Changes to a nanobody modelled against a bacterial DsrE/DsrF-like family protein

Target, a bacterial DsrE/DsrF-like family protein: MTDPITFTRHATILSSNIMQDTAILFTNEGLGQADRALRLKLAENFLLTLVENDTPPKSILFYGDGVKLCIVGSNCIDALLLLQEAGVPLILCRTCLEYYGLIDRVVVGQIGNMLQITEAMKSAGKVITV

Starting nanobody (the binder), numbered sequentially along the chain: QVQLVESGGGLVQAGGSLRLSCAASGYRFHLYAVGWFRQAPGKEREGVAAMKGLSGSTLYADSVKGRFTISRDKGKNTVYLQMDSLKPEDTATYYCAAGPGRLYREDFVHWGQGTQVTVSS

A model of the two together, with the target as the first chain:
């Protein structure tokens, strides 16, 4: 592999990195099971590591409490904005946002429906629930 | 919006040193990857040095390793390129660049106007 800063990526980047075929799914407000403050801190740290990853995930999906990471005031907004700017699709469950009354508070990502989220899961080689 | 302004270019004799500065502004700029690229007349723009925003990991082109050093200040709003042991083949326009995380050329989406470095033999 040539020096990446002197030239573009190799023509074929898809087959050499497992993360390229991976969808990341947030079902909770945070990463894993822990006190809320810890879950949120871990979520921010996790997303920031994806920002610097040479091969970003195929998509990041949010349903249930996971949609709360994408609204005004979330500690994950900076990392998610960087991932979105890098071209990572961020898809939020409309039903969940409507249930919580959060539609107008979304600041990053696109509001989709369960069909779009299901298709993103099915088209990925791997789905990781975090 | 991220804005980048380079300074510190000029004429220097071979073997000499020069320090380029890049003043940056923008929301949460310290999280961005930053880099220096250069372009000589008739040549393609090539990467020289880069640094990741979170980890601080650095990457250098083989042609400048051991001679050039990329760094950031504590606020990470100023990026430097220290260039030592300069050679005539380092003559180019040098550009400061920033992007959202990765260090490939196409991932750098914010660019300065460039500063000229000329190394005389």
């Amino acid at each position: 592999m040539t020096d990446p800063i002197t030239f573009t990526r190799h023509a074929t980047i898809l087959s050499s990195n497992i993360m390229q075929d991976t969808a990341i799914l947030f079902t909770n407000e945070g990463l894993g099971q822990a006190d809320r403050a810890l879950r949120l801190k871990l979520a921010e740290n996790f997303l920031l590591t994806l920002v610097e990853n040479d091969t970003p995930p195929k998509s990041i999906l949010f349903y249930g409490d996971g949609v709360k990471l994408c609204i005004v005031g979330s500690n994950c907004i900076d990392a998610l904005l960087l991932l979105q700017e890098a071209g990572v699709p961020l898809i939020l469950c409309r039903t969940c946002l409507e249930y919580y009354g959060l539609i107008d508070r979304v600041v990053v990502g696109q509001i989709g429906n369960m069909l779009q989220i299901t298709e993103a899961m099915k088209s990925a080689g791997k789905v990781i629930t975090v | 919006q991220v804005q980048l302004v380079e300074s510190g270019g000029g004429l220097v004799q071979a073997g000499g040193s020069l320090r380029l500065s890049c003043a940056a502004s923008g929301y949460r700029f310290h999280l961005y990857a930053v880099g220096w690229f250069r372009q000589a007349p008739g040549k393609e723009r090539e990467g020289v040095a880069a640094m990741k925003g979170l980890s601080g990991s650095t990457l250098y082109a083989d042609s400048v390793k051991g001679r050039f050093t990329i760094s950031r200040d504590k606020g990470k709003n100023t990026v430097y390129l220290q260039m030592d042991s300069l050679k005539p083949e380092d003559t180019a326009t040098y550009y400061c660049a920033a992007g959202p995380g990765r260090l490939y050329r196409e991932d750098f989406v914010h660019w300065g106007q460039g500063t000229q470095v000329t190394v005389s033999s």

None of these binders has been made or assayed, and all structures and effects on binding are predictions.

The first mutant is p.Tyr27Asn + p.Leu54Val. In the binder's CDR1, Tyr27 hydrogen-bonds to target Asp78, while Leu54 in CDR2 rests against target Leu48 and Glu52 and makes a backbone hydrogen bond to Glu52. The mutant is predicted to bind better than the starting design, and both changes are kept. Asn27 has no stable contact, and Val54 retains only the Glu52 interactions, but binder Arg28 now reaches target Leu82 and binder Leu31 reaches Leu48. Smaller side chains may let CDR1 settle against these helical leucines, although neither change can be credited separately.

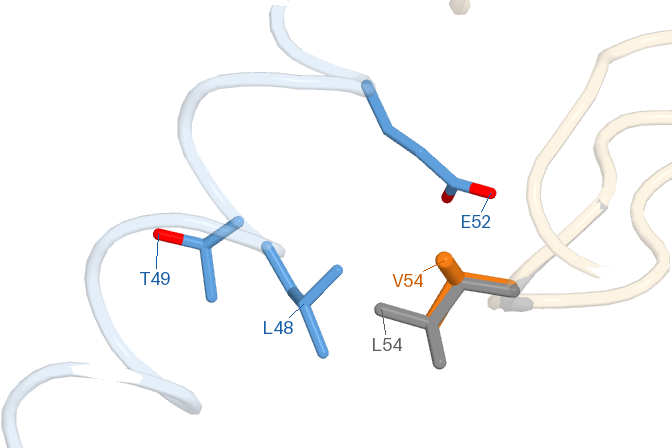
p.Leu54Val with target Leu48, Thr49 and Glu52, the old side chain in gray, the new one in orange and target residues in blue. Throughout, dashed lines are the polar contacts of just the one model drawn; the text follows the consensus of the predictions, so the two can differ.

The mutant p.Glu106Asp + p.Val109Thr alters CDR3, where Glu106 grazes target Phe7 and Val109 grazes Glu85. Predicted affinity is about the same, and neither change is kept. Asp106 makes no lasting contact, whereas the Thr109 hydroxyl hydrogen-bonds to Glu85. Binder Leu59 and Arg105 gain contacts with target Phe7 as Leu59 and Tyr104 lose Pro4, so gains and losses may cancel.

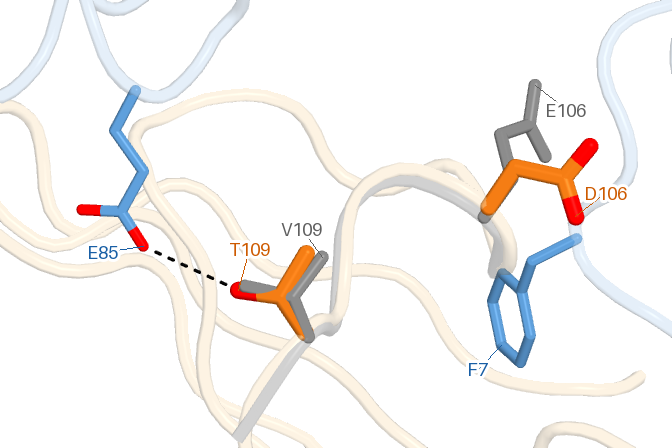
p.Glu106Asp + p.Val109Thr with target Phe7 and Glu85.

In p.Arg105Leu, the replaced CDR3 residue shares a main-chain hydrogen bond with target Pro4. Predicted binding is essentially unchanged, so Arg105 stays. Leu105 only brushes target Thr8, which suggests that neither the arginine's charge nor the Pro4 bond contributes much in this design.

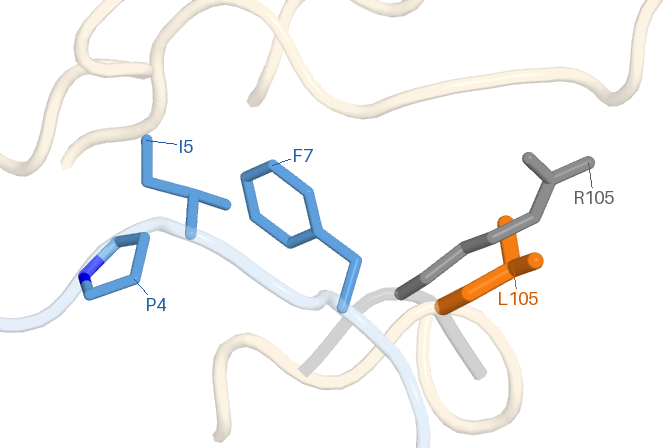
p.Arg105Leu with target Pro4, Ile5 and Phe7.

The change p.His30Asp falls on a CDR1 residue with no consistent target contact. Predicted affinity is higher, and this becomes the best design so far. Asp30 does not engage the target either, but binder Asn27 now hydrogen-bonds to Asp78, Leu59 moves from target Pro4 and Ile5 to Phe7, and Arg105 forms a main-chain hydrogen bond with Phe7. Binder Arg28 loses Leu82. The benefit appears indirect, perhaps arising through the shape of CDR1.

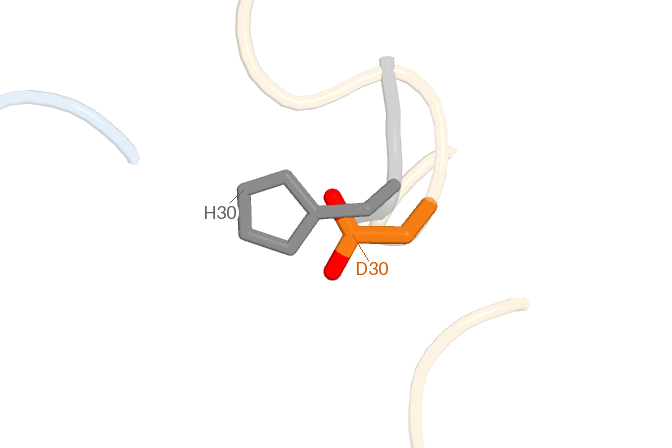
p.His30Asp, with no target residue near enough to be drawn.

The mutant p.Arg102Phe + p.Arg105Ser replaces two CDR3 arginines. Arg102 lies against target Asn53, Asp54 and Pro56, hydrogen-bonds to the Ala86 backbone and sits near the like charge of Arg9. Arg105 rests on target Phe7 and bonds to its backbone. The mutant is predicted to bind much worse and is discarded. Phe102 covers the same loop and adds Val51 but cannot make the Ala86 bond, while Ser105 keeps only the main-chain bond. Lost polar bonding at 102, lost packing at 105, or both could be responsible.

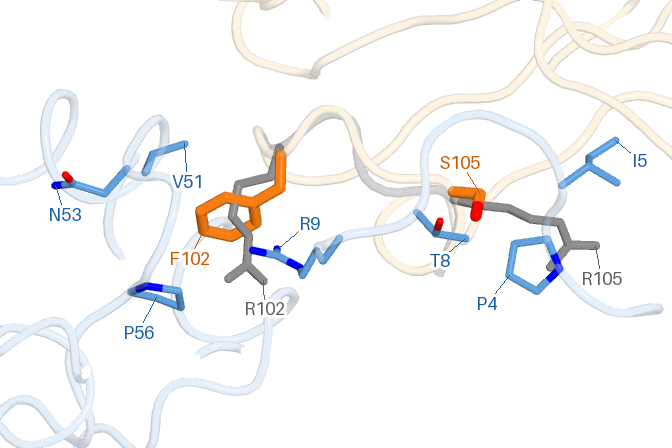
p.Arg102Phe + p.Arg105Ser with target residues including Arg9, Val51, Asn53 and Pro56.

In p.Gly101Lys + p.Tyr104Trp, the CDR3 glycine lightly contacts target Val51 and Glu52, and the tyrosine lies against Thr8, Arg9 and Asp54. Predicted affinity is far lower than for the best design so far, which is retained. The mutant cannot be placed reliably on the target, so its contacts are unknown. Both changes add bulk at the interface, and either might crowd the loop.

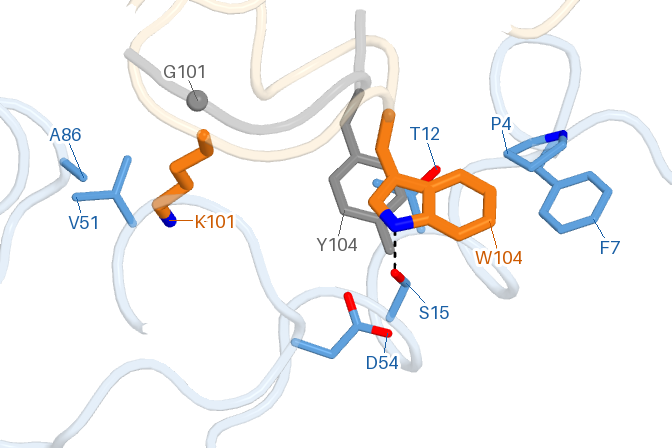
p.Gly101Lys + p.Tyr104Trp with target residues including Phe7, Val51, Asp54 and Ala86.

The mutant p.Leu31Lys + p.Pro100Asp involves CDR1 Leu31, which touches target Leu48 and Leu82, and CDR3 Pro100, which touches Leu82, Glu85 and Ala86. It is predicted to bind far worse and is not carried forward. No dependable binding mode emerges. Charged groups are probably ill suited to this largely nonpolar patch, and Asp100 could also repel target Glu85, but the two effects are not separated.

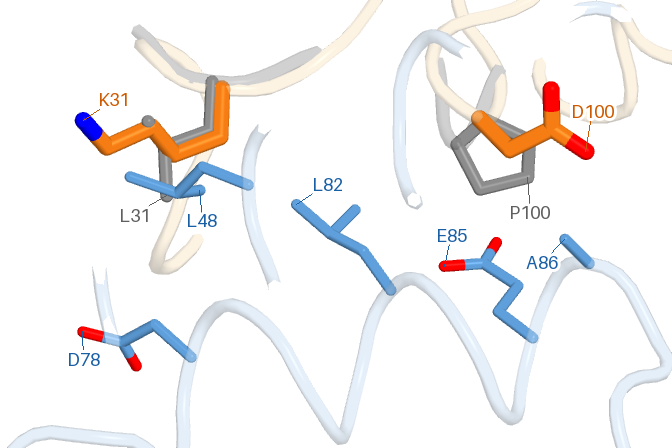
p.Leu31Lys + p.Pro100Asp, overlaid on the earlier design's pose, with target Leu48, Asp78, Leu82, Glu85 and Ala86.

With p.Leu31Phe + p.Arg102Leu, the binder residues replaced are the leucine against target Leu48 and Leu82 and the arginine spanning Asn53, Asp54, Pro56 and the Ala86 backbone. Predicted affinity falls sharply, and both changes are dropped. The modelled position on the target is uncertain. An aromatic ring may be too large at 31, and leucine, like phenylalanine earlier, lacks the polar tip of Arg102; either could account for the loss.

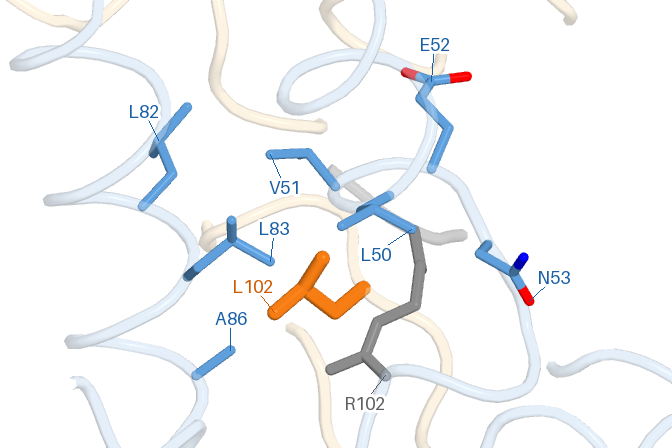
p.Arg102Leu with target residues including Val51, Glu52, Asn53, Leu82 and Ala86.

The single change p.Asp107Ser replaces a CDR3 residue that forms a salt bridge with target Arg9. The mutant is predicted to bind worse, so Asp107 remains. Ser107 has no persistent contact. Binder Arg102 is no longer close to Arg9, but relief of that repulsion apparently does not make up for the missing ion pair.

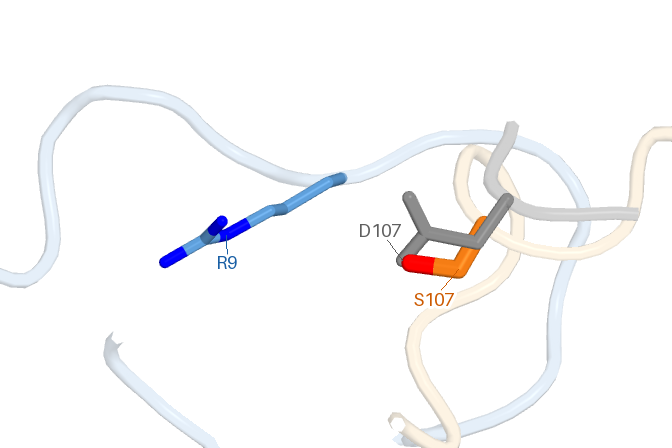
p.Asp107Ser with target Arg9.

The mutant p.Leu103Ile + p.Glu106Asp also lies in CDR3. Leu103 skims target Phe7, and Glu106 now lies along Arg9, forming a salt bridge with it and a hydrogen bond to its backbone. Predicted affinity stays about level, and the best design so far stands. Ile103 skims target Ile5, and the shorter Asp106 has no stable partner. The Glu106 contacts may be dispensable while Asp107 is available to Arg9, or the isoleucine may offset their loss.

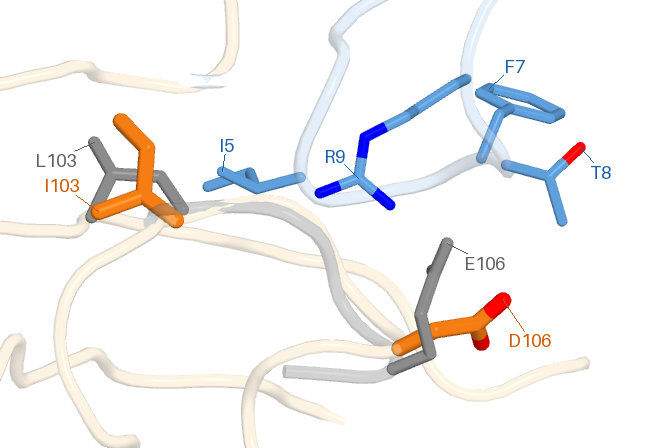
p.Leu103Ile + p.Glu106Asp with target Ile5, Phe7, Thr8 and Arg9.

In p.Gly53Arg + p.Asp107Glu, the CDR2 glycine just reaches target Glu52, and the CDR3 aspartate pairs with Arg9. The mutant is predicted to bind much worse and is set aside. It yields no trustworthy arrangement of the complex. Arginine may not fit at 53 despite the nearby negative charge, and a longer acid at 107 might be poorly aligned with Arg9, but neither change is examined alone.

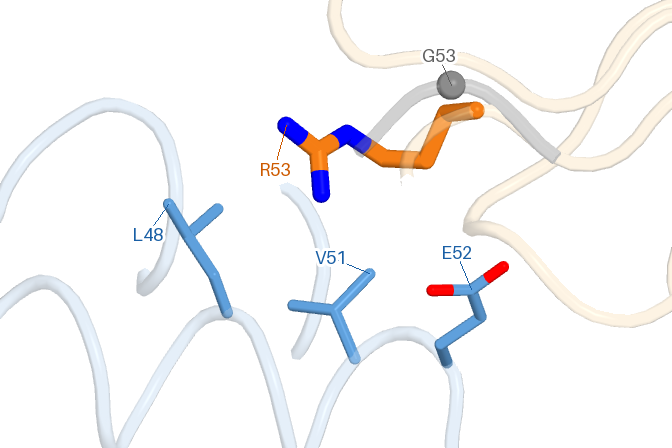
p.Gly53Arg with target Leu48, Val51 and Glu52.

The mutant p.Leu103Ile + p.Val109Thr combines two CDR3 changes seen separately above, at residues in marginal contact with target Phe7 and Glu85, respectively. Predicted affinity is higher, making this the best design so far. Ile103 and Thr109 touch the same residues just as lightly, so contacts do not explain the gain. An effect on loop conformation is possible. Each was previously paired with p.Glu106Asp, which may have masked a benefit.

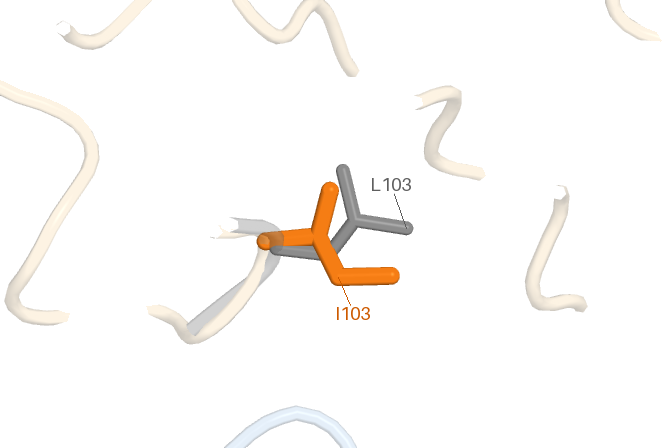
p.Leu103Ile, with no target residue within drawing range.

The change p.Ser55Arg is in CDR2, where the serine hydrogen-bonds to target Glu52 through both backbone and hydroxyl. The mutant is predicted to bind worse, and serine is retained. Arg55 keeps the backbone bond, lies against Glu52 and forms a salt bridge with it, while binder framework Ala61 loses target Ile5. The long side chain may shift the binder enough to outweigh the favorable charge.

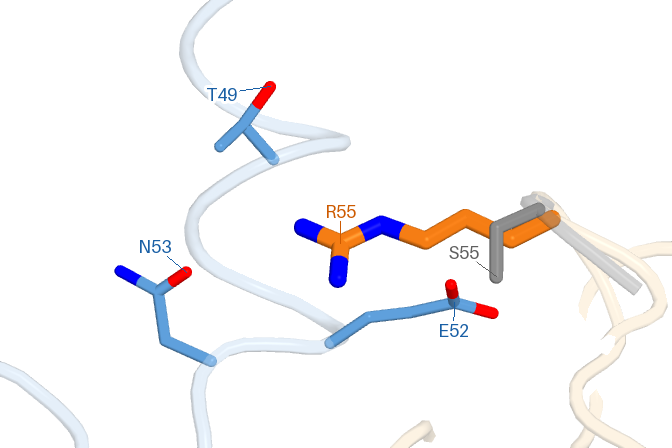
p.Ser55Arg with target Thr49, Glu52 and Asn53.

In p.Ser55Leu, the same serine, with its hydrogen bonds to target Glu52, gives way to a nonpolar residue. Predicted affinity is much lower, and the change is rejected. Leu55 preserves the backbone bond and rests against Glu52, and the contact of binder Ala61 with target Ile5 is again lost. Leucine adds bulk while offering the carboxylate no polar side-chain partner, which probably explains the larger penalty.

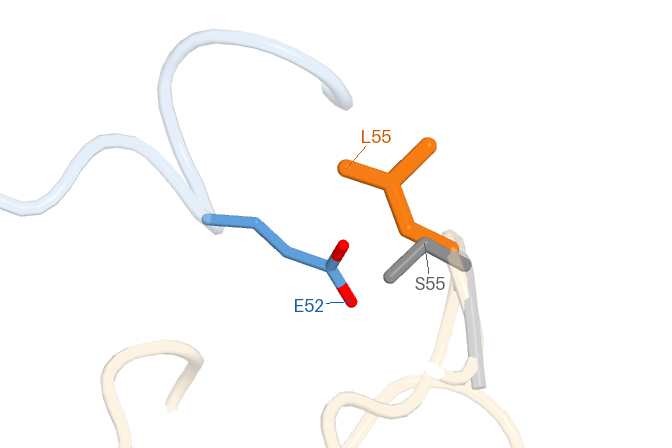
p.Ser55Leu with target Glu52.

The mutant p.Ser55His + p.Glu106Arg alters the binder's hydrogen bonding to target Glu52 and its salt bridge from Glu106 to Arg9. It is predicted to bind far worse, and neither change is adopted. His55 maintains the serine's hydrogen bonds, but Arg106 finds no stable partner. Binder Ala61 loses target Ile5, Arg105 loses its main-chain bond to Phe7, and Arg102 is no longer near Arg9. Charge reversal beside Arg9 may displace the target's N-terminal loop, although the bulk of histidine could also contribute.

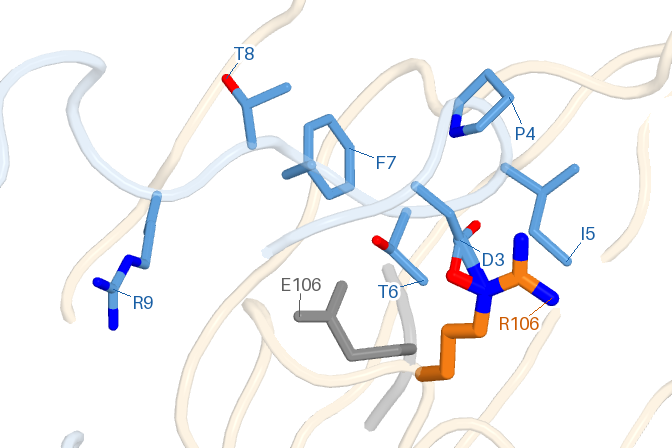
p.Glu106Arg with target residues Asp3 through Arg9.

The change p.Ser55Glu puts an acid in place of the hydroxyl that bonds to target Glu52. Predicted affinity is lower, so Ser55 stays. Glu55 retains the backbone bond but loses the side-chain bond and brings its negative charge close to Glu52, probably causing repulsion. Taken together, the substitutions at 55 suggest that a small hydrogen-bond donor fits best.

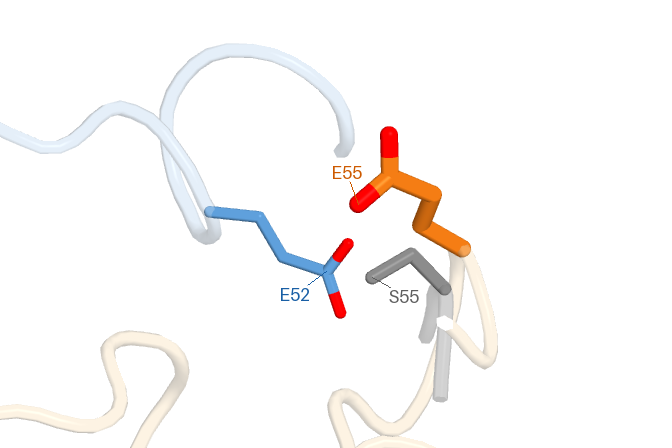
p.Ser55Glu with target Glu52.

The best design overall carries p.Tyr27Asn + p.His30Asp + p.Leu54Val + p.Leu103Ile + p.Val109Thr. It is predicted to bind far better than the starting nanobody, and its interface is modelled with confidence.

Final sequence: QVQLVESGGGLVQAGGSLRLSCAASGNRFDLYAVGWFRQAPGKEREGVAAMKGVSGSTLYADSVKGRFTISRDKGKNTVYLQMDSLKPEDTATYYCAAGPGRIYREDFTHWGQGTQVTVSS

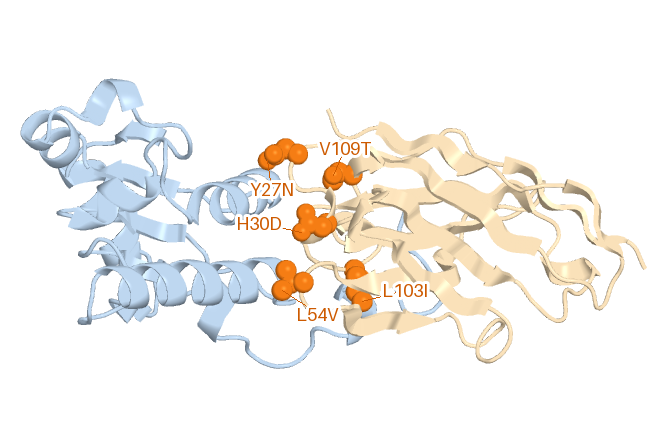
The whole final complex, with the target in pale blue, the binder in pale orange and side chains that differ from the start as orange spheres.

Against this target, the predictions favor compact nonpolar residues at binder Leu31, Val54 and Pro100, covering the helical patch of target Leu48, Leu82 and Ala86. Polar partners line its edge: binder Asn27 and Arg28 for target Asp78, and Tyr32 and His110 for Glu85. Target Glu52 is best served by the CDR2 backbone and a small hydroxyl at binder 55, with binder Lys52 pairing with target Asp54. Binder Arg102 and Tyr104 also lie against the Asp54 loop. Target Arg9 favors an acid, most clearly binder Asp107, supported by Glu106. The target's N-terminal Ile5 meets binder Glu46 and Ala61, while Phe7 meets Phe37, Ala50, Leu59, Tyr104 and Arg105, including the Arg105 backbone.

The predictions disfavor larger side chains at binder 55, even one that adds a salt bridge, and removal of the acid at 107. With less certainty, because the changes came in pairs, they also disfavor charge at 31 or 100, added bulk at 31, 53, 101 or 104, a nonpolar residue at 102 and a positive charge at 106. The predicted gains come instead from changes at the margins of the interface that leave these central contacts in place.